The target is dTDP-4-dehydrorhamnose 3,5-epimerase from Burkholderiales.

Target sequence: MESPVAGLEIWKQRGELKYELSLPVETPSNNVIKGLHFHAYKDLRRQWRMMVKAALKGQKPEAPVERSFLVVTRECAGGGLDWDNAYGGMKPMLDCLVAPSDKNPDGLGLILDDNPKAMPFPPFVRQLPAKRGAGRTLVQIYELTT

Starting minibinder: MKEMSDLEFFLEQILKDAEEGGSRWQISAKTKVISVLTDKRSKEIGKKLLELIVSPNFDKKEVAEKVKEYIEEERQ

In silico complex, binder last:
Amino acid sequence: MESPVAGLEIWKQRGELKYELSLPVETPSNNVIKGLHFHAYKDLRRQWRMMVKAALKGQKPEAPVERSFLVVTRECAGGGLDWDNAYGGMKPMLDCLVAPSDKNPDGLGLILDDNPKAMPFPPFVRQLPAKRGAGRTLVQIYELTT
Amino acid sequence: MKEMSDLEFFLEQILKDAEEGGSRWQISAKTKVISVLTDKRSKEIGKKLLELIVSPNFDKKEVAEKVKEYIEEERQ
Repeated sequence: MESPVAGLEIWKQRGELKYELSLPVETPSNNVIKGLHFHAYKDLRRQWRMMVKAALKGQKPEAPVERSFLVVTRECAGGGLDWDNAYGGMKPMLDCLVAPSDKNPDGLGLILDDNPKAMPFPPFVRQLPAKRGAGRTLVQIYELTT
Repeated sequence: MKEMSDLEFFLEQILKDAEEGGSRWQISAKTKVISVLTDKRSKEIGKKLLELIVSPNFDKKEVAEKVKEYIEEERQ
């Protein structure tokens, strides 16, 4: 009965919402990400880390969600991004959600990892309009019960 | 022995972006990070800088000058 292309409503039936993060910046295009030197990427990831920590409002993750499904709502001024650029641009933010590792010490441990075992389905991403300066990213993290 | 506060750190990074070709998105993102700091001073600074950044007359030189003023104030 499970389908990787099933609509958002199926996940509400089979998952528990564990985190809802309101981040005050929309995720950038992948074009911004792929051109960054290593140190600039690390600085950007640090920025996302601070925003995620603030959005947790002092909540301390206990154990990472082992099997997760993410719903990401990107609110931006102007037209939305092409989907490949929207997905690629999320990477520094996703780095802040996973468990920390040697390659990624900035992870806050909300979810175990972003590989297909820990995330059986890709994030569900949507793009909504926003006024200039009012861009944001809403991240909802569901723990899959199955 | 003085540690640079998070506010001062991000002000320095915004100044660097404004003077060295950083994008409006980068400057805006860092300004919004300042606004998630919990103290009243940081929120006031973030609000004032964001007003400059979202203005139709956005000018990196104006942002740089304002940021320099805030950095000087933080060092007193």

Every structure here is predicted, and every binding outcome is computed from those structures rather than measured.

## Mutant 1: Asp6Ile, Val33Tyr

After Asp6Ile and Val33Tyr, the binder is predicted to lose affinity relative to the start, which remains the current lead. Originally, Asp6 on helix 1 rests against the target's Met50, and Val33 on helix 2 against Met50 and Met51. The mutant cannot be placed reliably on the target. Tyrosine may be too bulky for that spot, though either mutation could be responsible.

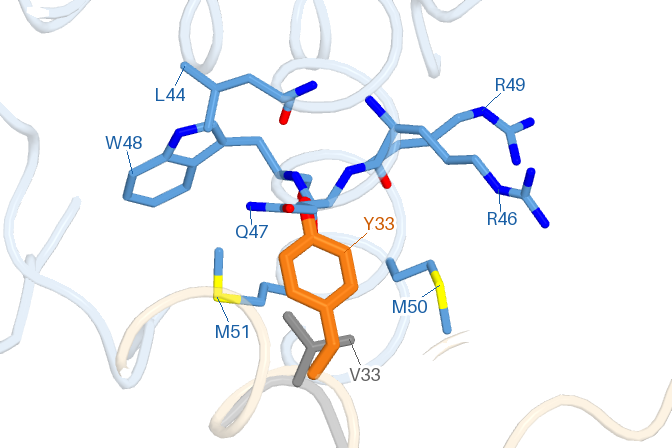
Val33Tyr laid onto the earlier pose near target Met50 and Met51, with the old side chain gray, the new one orange and target residues blue. Here and below, any dashes link polar atoms that lie close in one sampled model; the text counts only contacts that most of the models share.

## Mutant 2: Lys30Ser, Lys32His, Val36Ala

Lys30Ser, Lys32His and Val36Ala, all on helix 2, are computed to be unfavorable for binding. In the lead, Lys30 hydrogen-bonds to target Gln47, Lys32 to the backbone of target Pro24, Gly133 and Gly135, and Val36 touches target Pro24 and Ala54. No dependable pose emerges, perhaps because the shorter replacements cannot reach those partners.

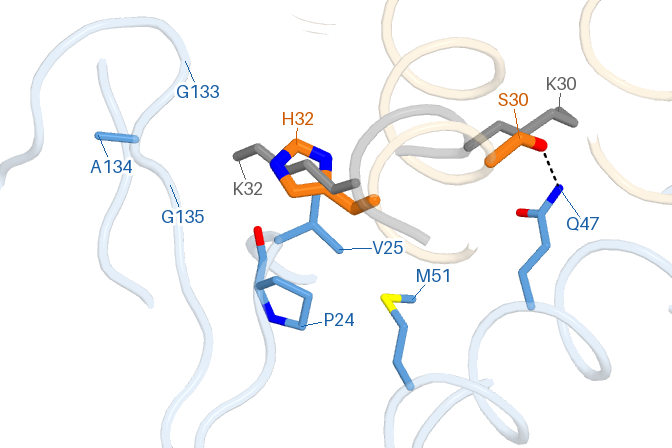
Lys32His and Lys30Ser beside target Pro24, Gln47, Gly133 and Gly135.

## Mutant 3: Phe9Tyr, Gln13Lys, Ala29Ser

The variant with Phe9Tyr, Gln13Lys and Ala29Ser is expected to bind far more strongly, and becomes the current lead. On helix 1, Tyr9 keeps the ring's contact with target Arg46 and adds a hydrogen bond to target Asp43. Lys13 forms a salt bridge with that same aspartate, which glutamine only grazed. On helix 2, Ser29 stays against target Val25 and gains a hydrogen bond to Gln47. Each mutation adds a polar interaction without sacrificing packing, which plausibly explains their joint gain.

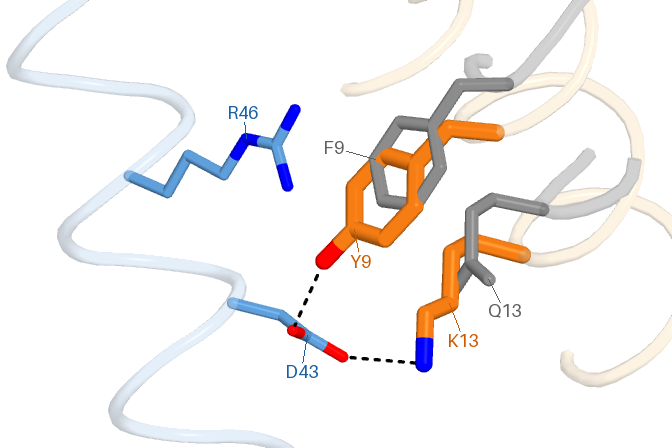
Phe9Tyr and Gln13Lys with target Asp43 and Arg46.

## Mutant 4: Phe10Ile, Arg24Val, Lys30Leu

Together, Phe10Ile, Arg24Val and Lys30Leu destabilize the modelled complex. Phe10 on helix 1 spans target Gln47 and Met50, whereas isoleucine reaches only Met50. Val24 removes a positive charge near target Arg132, and Leu30 still leans on Gln47. The binder even gains a salt bridge from Lys32 to target Glu26 and a contact from Val36 to target Met51. Losing the aromatic ring may outweigh all this, but its effect is not isolated.

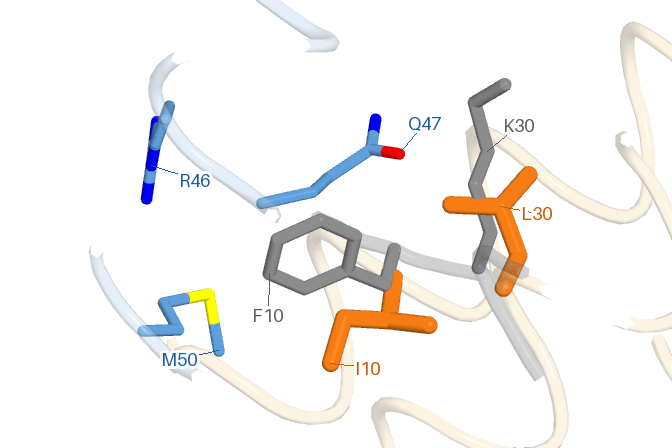
Phe10Ile and Lys30Leu near target Arg46, Gln47 and Met50.

## Mutant 5: Gln26Arg, Lys30Arg, Leu50Lys

Much weaker binding is computed for Gln26Arg, Lys30Arg and Leu50Lys. Binder positions 26 and 50 only skim the target, before and after. Arg30 trades packing against target Gln47 for a hydrogen bond and forms a salt bridge with target Asp43, while Lys13 loses its own bridge there. The two positive side chains may be competing for one carboxylate.

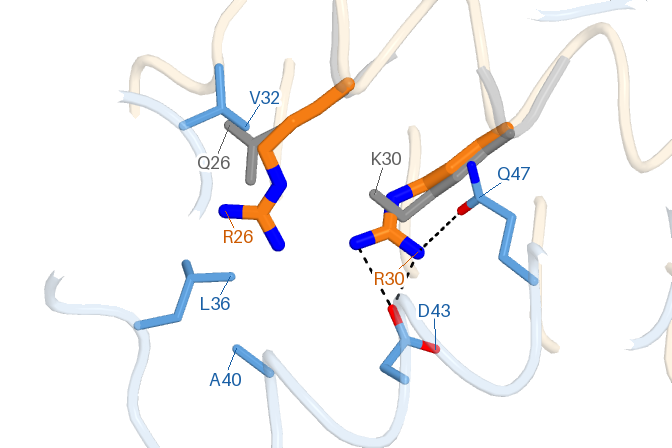
Lys30Arg and Gln26Arg with target Val32, Leu36, Ala40, Asp43 and Gln47.

## Mutant 6: Tyr9Trp, Lys30Met, Lys32Arg

After Tyr9Trp, Lys30Met and Lys32Arg, predicted affinity falls below the current lead's. Trp9 swaps the hydrogen bond to target Asp43 for packing, and Met30 stays against target Gln47. Arg32 gains a salt bridge with target Glu26, but of lysine's backbone hydrogen bonds it keeps only the one to Gly135. Elsewhere, binder Val36 picks up target Met51, while Phe10 loses target Gln47 and Val33 loses target Met50. Arginine's broad tip may fit the lysine site poorly, though the blame could be shared.

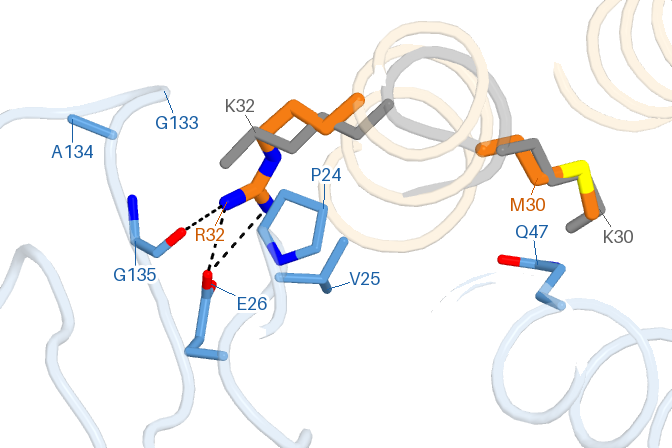
Lys32Arg and Lys30Met near target Pro24, Glu26, Gln47, Gly133 and Gly135.

## Mutant 7: Val36Leu

Val36Leu is favorable for predicted binding and joins the current lead. In the previous lead, this helix 2 valine just brushes target Pro24 and Ala54. Leucine, one carbon longer, settles against both and against Met51. Filling this hydrophobic patch appears to matter more than the contact that binder Asp6 loses with target Met50.

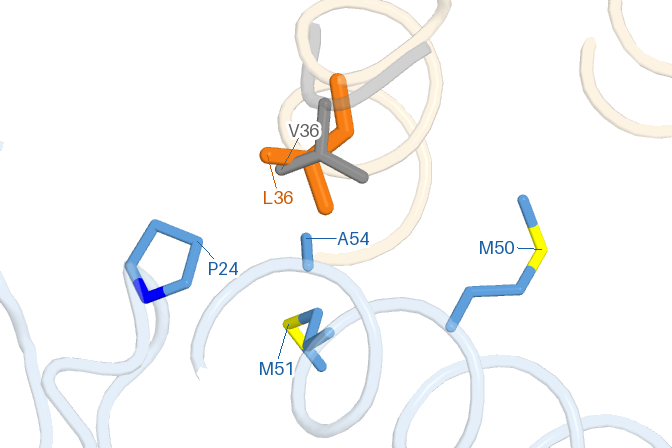
Val36Leu among target Pro24, Met50, Met51 and Ala54.

## Mutant 8: Lys30Thr

The Lys30Thr variant is expected to bind about as strongly as the current lead, which keeps its lysine. Threonine replaces packing against target Gln47 with a hydrogen bond, while binder Ser29 loses its own bond to that glutamine. It looks like an even trade.

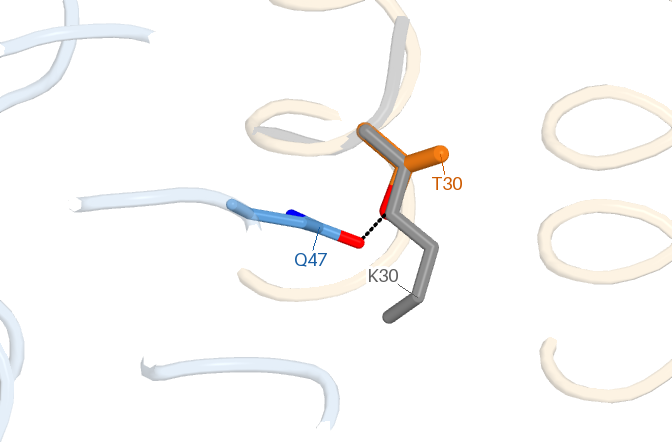
Lys30Thr beside target Gln47.

## Mutant 9: Lys32Ile

Lys32Ile greatly destabilizes the predicted complex, leaving no trustworthy pose. In the lead, the lysine lies along target Val25 and donates hydrogen bonds to the loop backbone at Pro24, Gly133 and Gly135. Isoleucine is shorter and has no side-chain donor. Since it is the only mutation, the result suggests that this backbone network is an anchor.

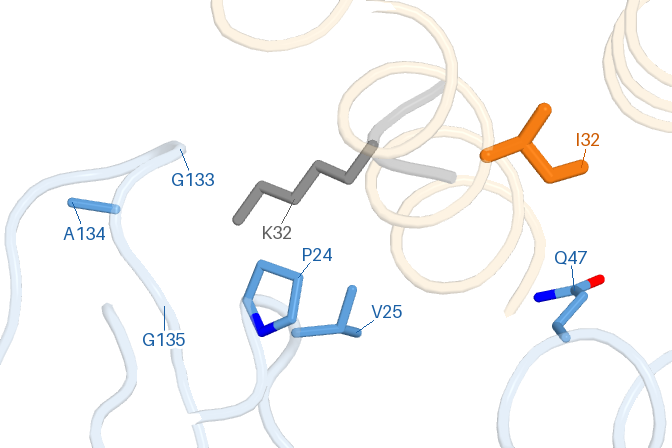
Lys32Ile laid onto the earlier pose, with target Pro24, Val25, Gly133 and Gly135.

## Mutant 10: Ser29Lys, Lys30Thr, Lys32Trp

For Ser29Lys, Lys30Thr and Lys32Trp, computed binding is far weaker, and the binder's placement is uncertain. Tryptophan is unlikely to reproduce Lys32's bonds to the target backbone, and a lysine may crowd the space where Ser29 meets target Val25 and Gln47. Lys30Thr alone makes little difference, so suspicion falls on the other two.

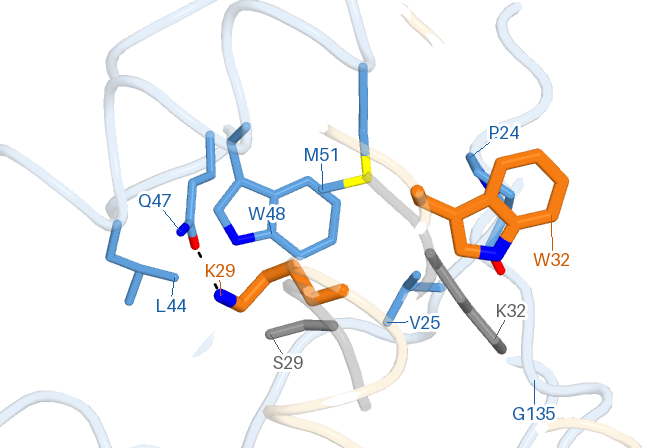
Lys32Trp and Ser29Lys near target Pro24, Val25, Leu44, Gln47 and Trp48.

## Mutant 11: Ser29Thr, Leu36Ala

After Ser29Thr and Leu36Ala, the binder shows a large predicted loss of affinity and finds no reliable pose. Alanine probably falls short of target Pro24, Met51 and Ala54, which leucine covers. Threonine retains a hydroxyl, but its extra methyl may sit badly where serine meets target Val25 and Gln47.

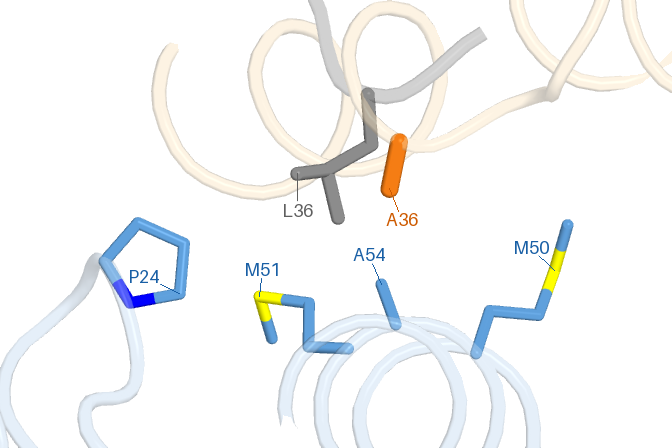
Leu36Ala with target Pro24, Met50, Met51 and Ala54.

## Mutant 12: Trp25Lys, Val54Asp

Trp25Lys with Val54Asp is predicted to be highly unfavorable for binding. Trp25 on helix 2 nestles among target Val25, Glu26, Pro28, Val32 and Leu44, and hydrogen-bonds to the Glu26 backbone. Val54 on helix 3 hardly reaches target Arg132 and Gly133. The mutant has no clear pose to inspect, but the tryptophan's broad footprint makes its loss the likelier cause.

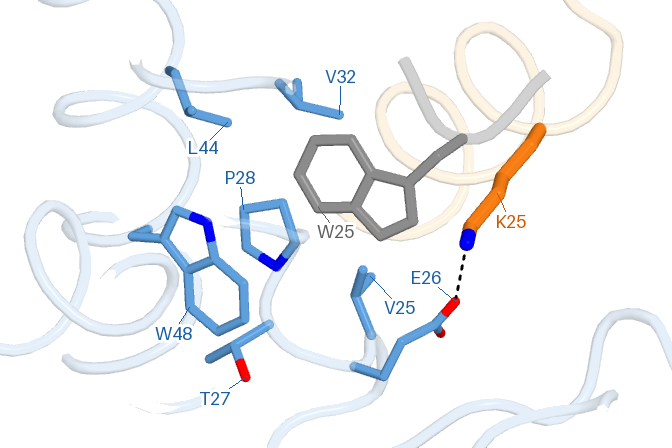
Trp25Lys among target Val25, Glu26, Pro28, Val32 and Leu44.

## Mutant 13: Phe10Lys

The Phe10Lys variant is expected to bind far less strongly, and cannot be positioned with confidence. Phenylalanine presents a flat, nonpolar face to target Gln47 and Met50. A flexible, charged lysine presumably covers that surface poorly and is costly to pull out of water.

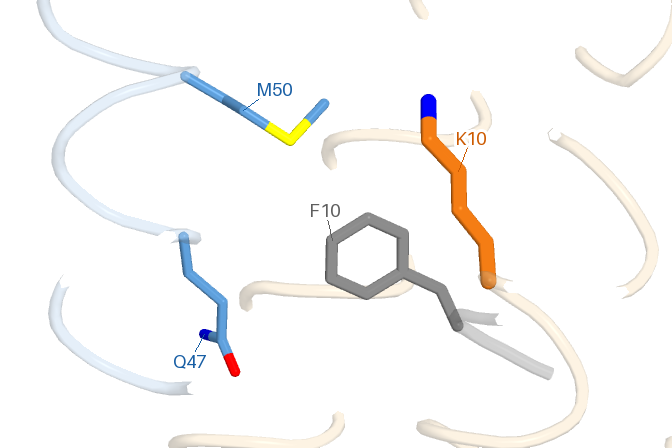
Phe10Lys laid onto the earlier pose beside target Gln47 and Met50.

## Mutant 14: Trp25Asn

Trp25Asn severely destabilizes the modelled complex, and no convincing pose remains. Asparagine could in principle donate a hydrogen bond to the backbone of target Glu26, as tryptophan does, but it cannot span target Val25, Pro28, Val32 and Leu44. The large ring system seems to be what this site needs.

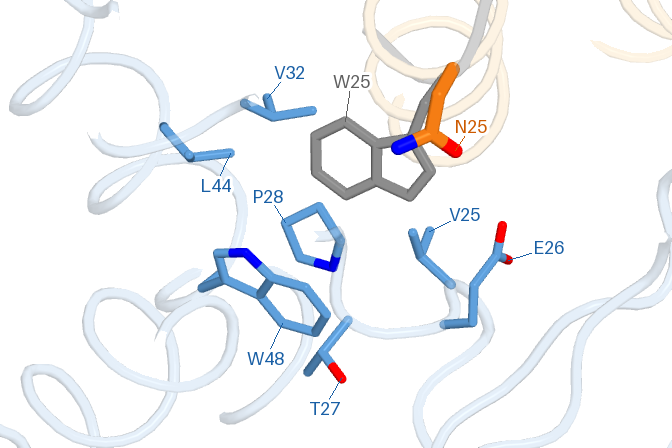
Trp25Asn laid onto the earlier pose among target Val25, Glu26, Pro28, Val32 and Leu44.

## Mutant 15: Tyr9Trp, Lys13Arg

Tighter binding is computed for Tyr9Trp with Lys13Arg, and both enter the current lead. Trp9 gives up tyrosine's hydrogen bond to target Asp43 and instead lies across both Asp43 and Arg46. Arg13 preserves the salt bridge to Asp43. The wider ring may be adding useful surface while its neighbor satisfies the charge.

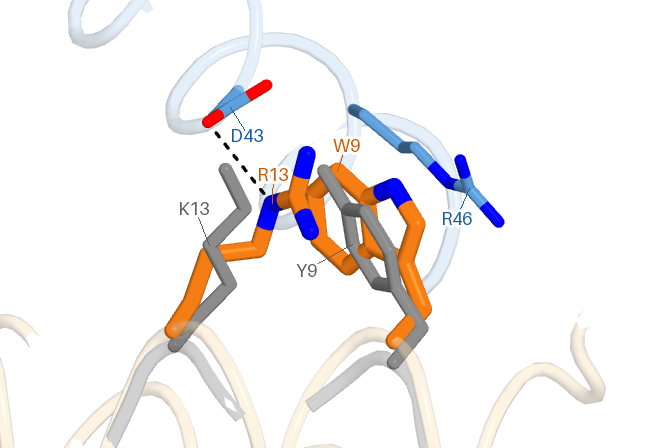
Tyr9Trp and Lys13Arg with target Asp43 and Arg46.

## Mutant 16: Trp9Tyr, Arg24Thr, Lys30Ser

After Trp9Tyr, Arg24Thr and Lys30Ser, predicted affinity drops sharply. Tyr9 and Ser30 hydrogen-bond to target Asp43 and Gln47 respectively, but the packing at both positions disappears, and binder Leu36 slips off target Pro24. Thr24 removes the like charge near target Arg132. Apparently, neither that relief nor the new hydrogen bonds make up for the lost packing.

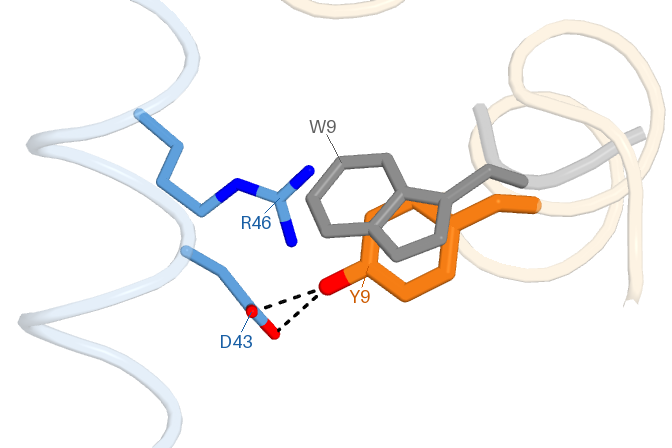
Trp9Tyr beside target Asp43 and Arg46.

## Mutant 17: Trp9Tyr

Trp9Tyr alone is unfavorable for predicted binding, so tryptophan stays. Tyrosine keeps contact with target Arg46 and exchanges packing against Asp43 for a hydrogen bond, while binder Gln26 loses touch with target Val32. This isolates position 9: alongside Arg13, the larger ring seems worth more than the hydroxyl.

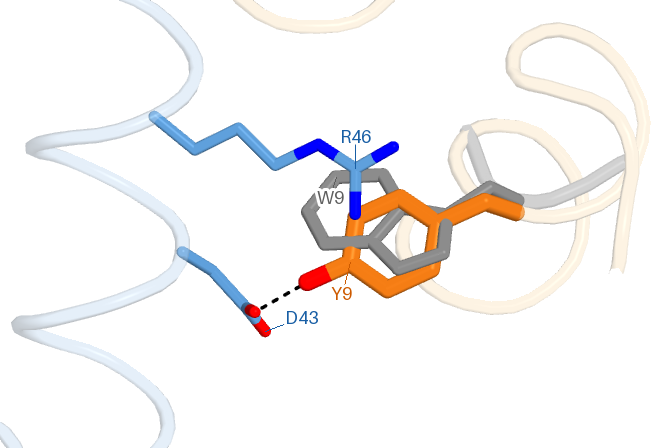
Trp9Tyr with target Asp43 and Arg46.

## What the target wants

The best design carries Phe9Trp, Gln13Arg, Ala29Ser and Val36Leu relative to the start. It is predicted to bind far more strongly, with a confidently modelled interface.

Final sequence: MKEMSDLEWFLERILKDAEEGGSRWQISSKTKVISLLTDKRSKEIGKKLLELIVSPNFDKKEVAEKVKEYIEEERQ

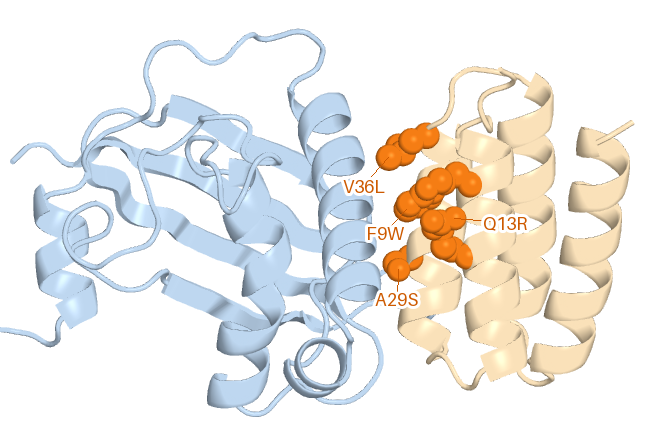
The whole final complex, with the target pale blue, the binder pale orange and side chains that differ from the start as orange spheres.

The predictions favor keeping three binder anchors, each very costly to replace in the single mutants tried. Phe10 lays an aromatic ring on target Gln47 and Met50, Trp25 fills the site around target Val25, Pro28 and Leu44, and Lys32 bonds to the target's loop backbone.

Around them, the predictions favor tryptophan at position 9 against target Asp43 and Arg46, and leucine at 36 against target Pro24 and Met51. A positive residue at 13 facing Asp43 and a small serine at 29 also look useful, though neither is tested alone. Binder Val33 suits the target's methionines, and position 30 accepts lysine or threonine.

The same predictions argue against shrinking the aromatic anchors or substituting Lys32. More tentatively, they discourage extra bulk at binder positions 29 and 33, alanine at 36, and an arginine at 30 that competes for target Asp43.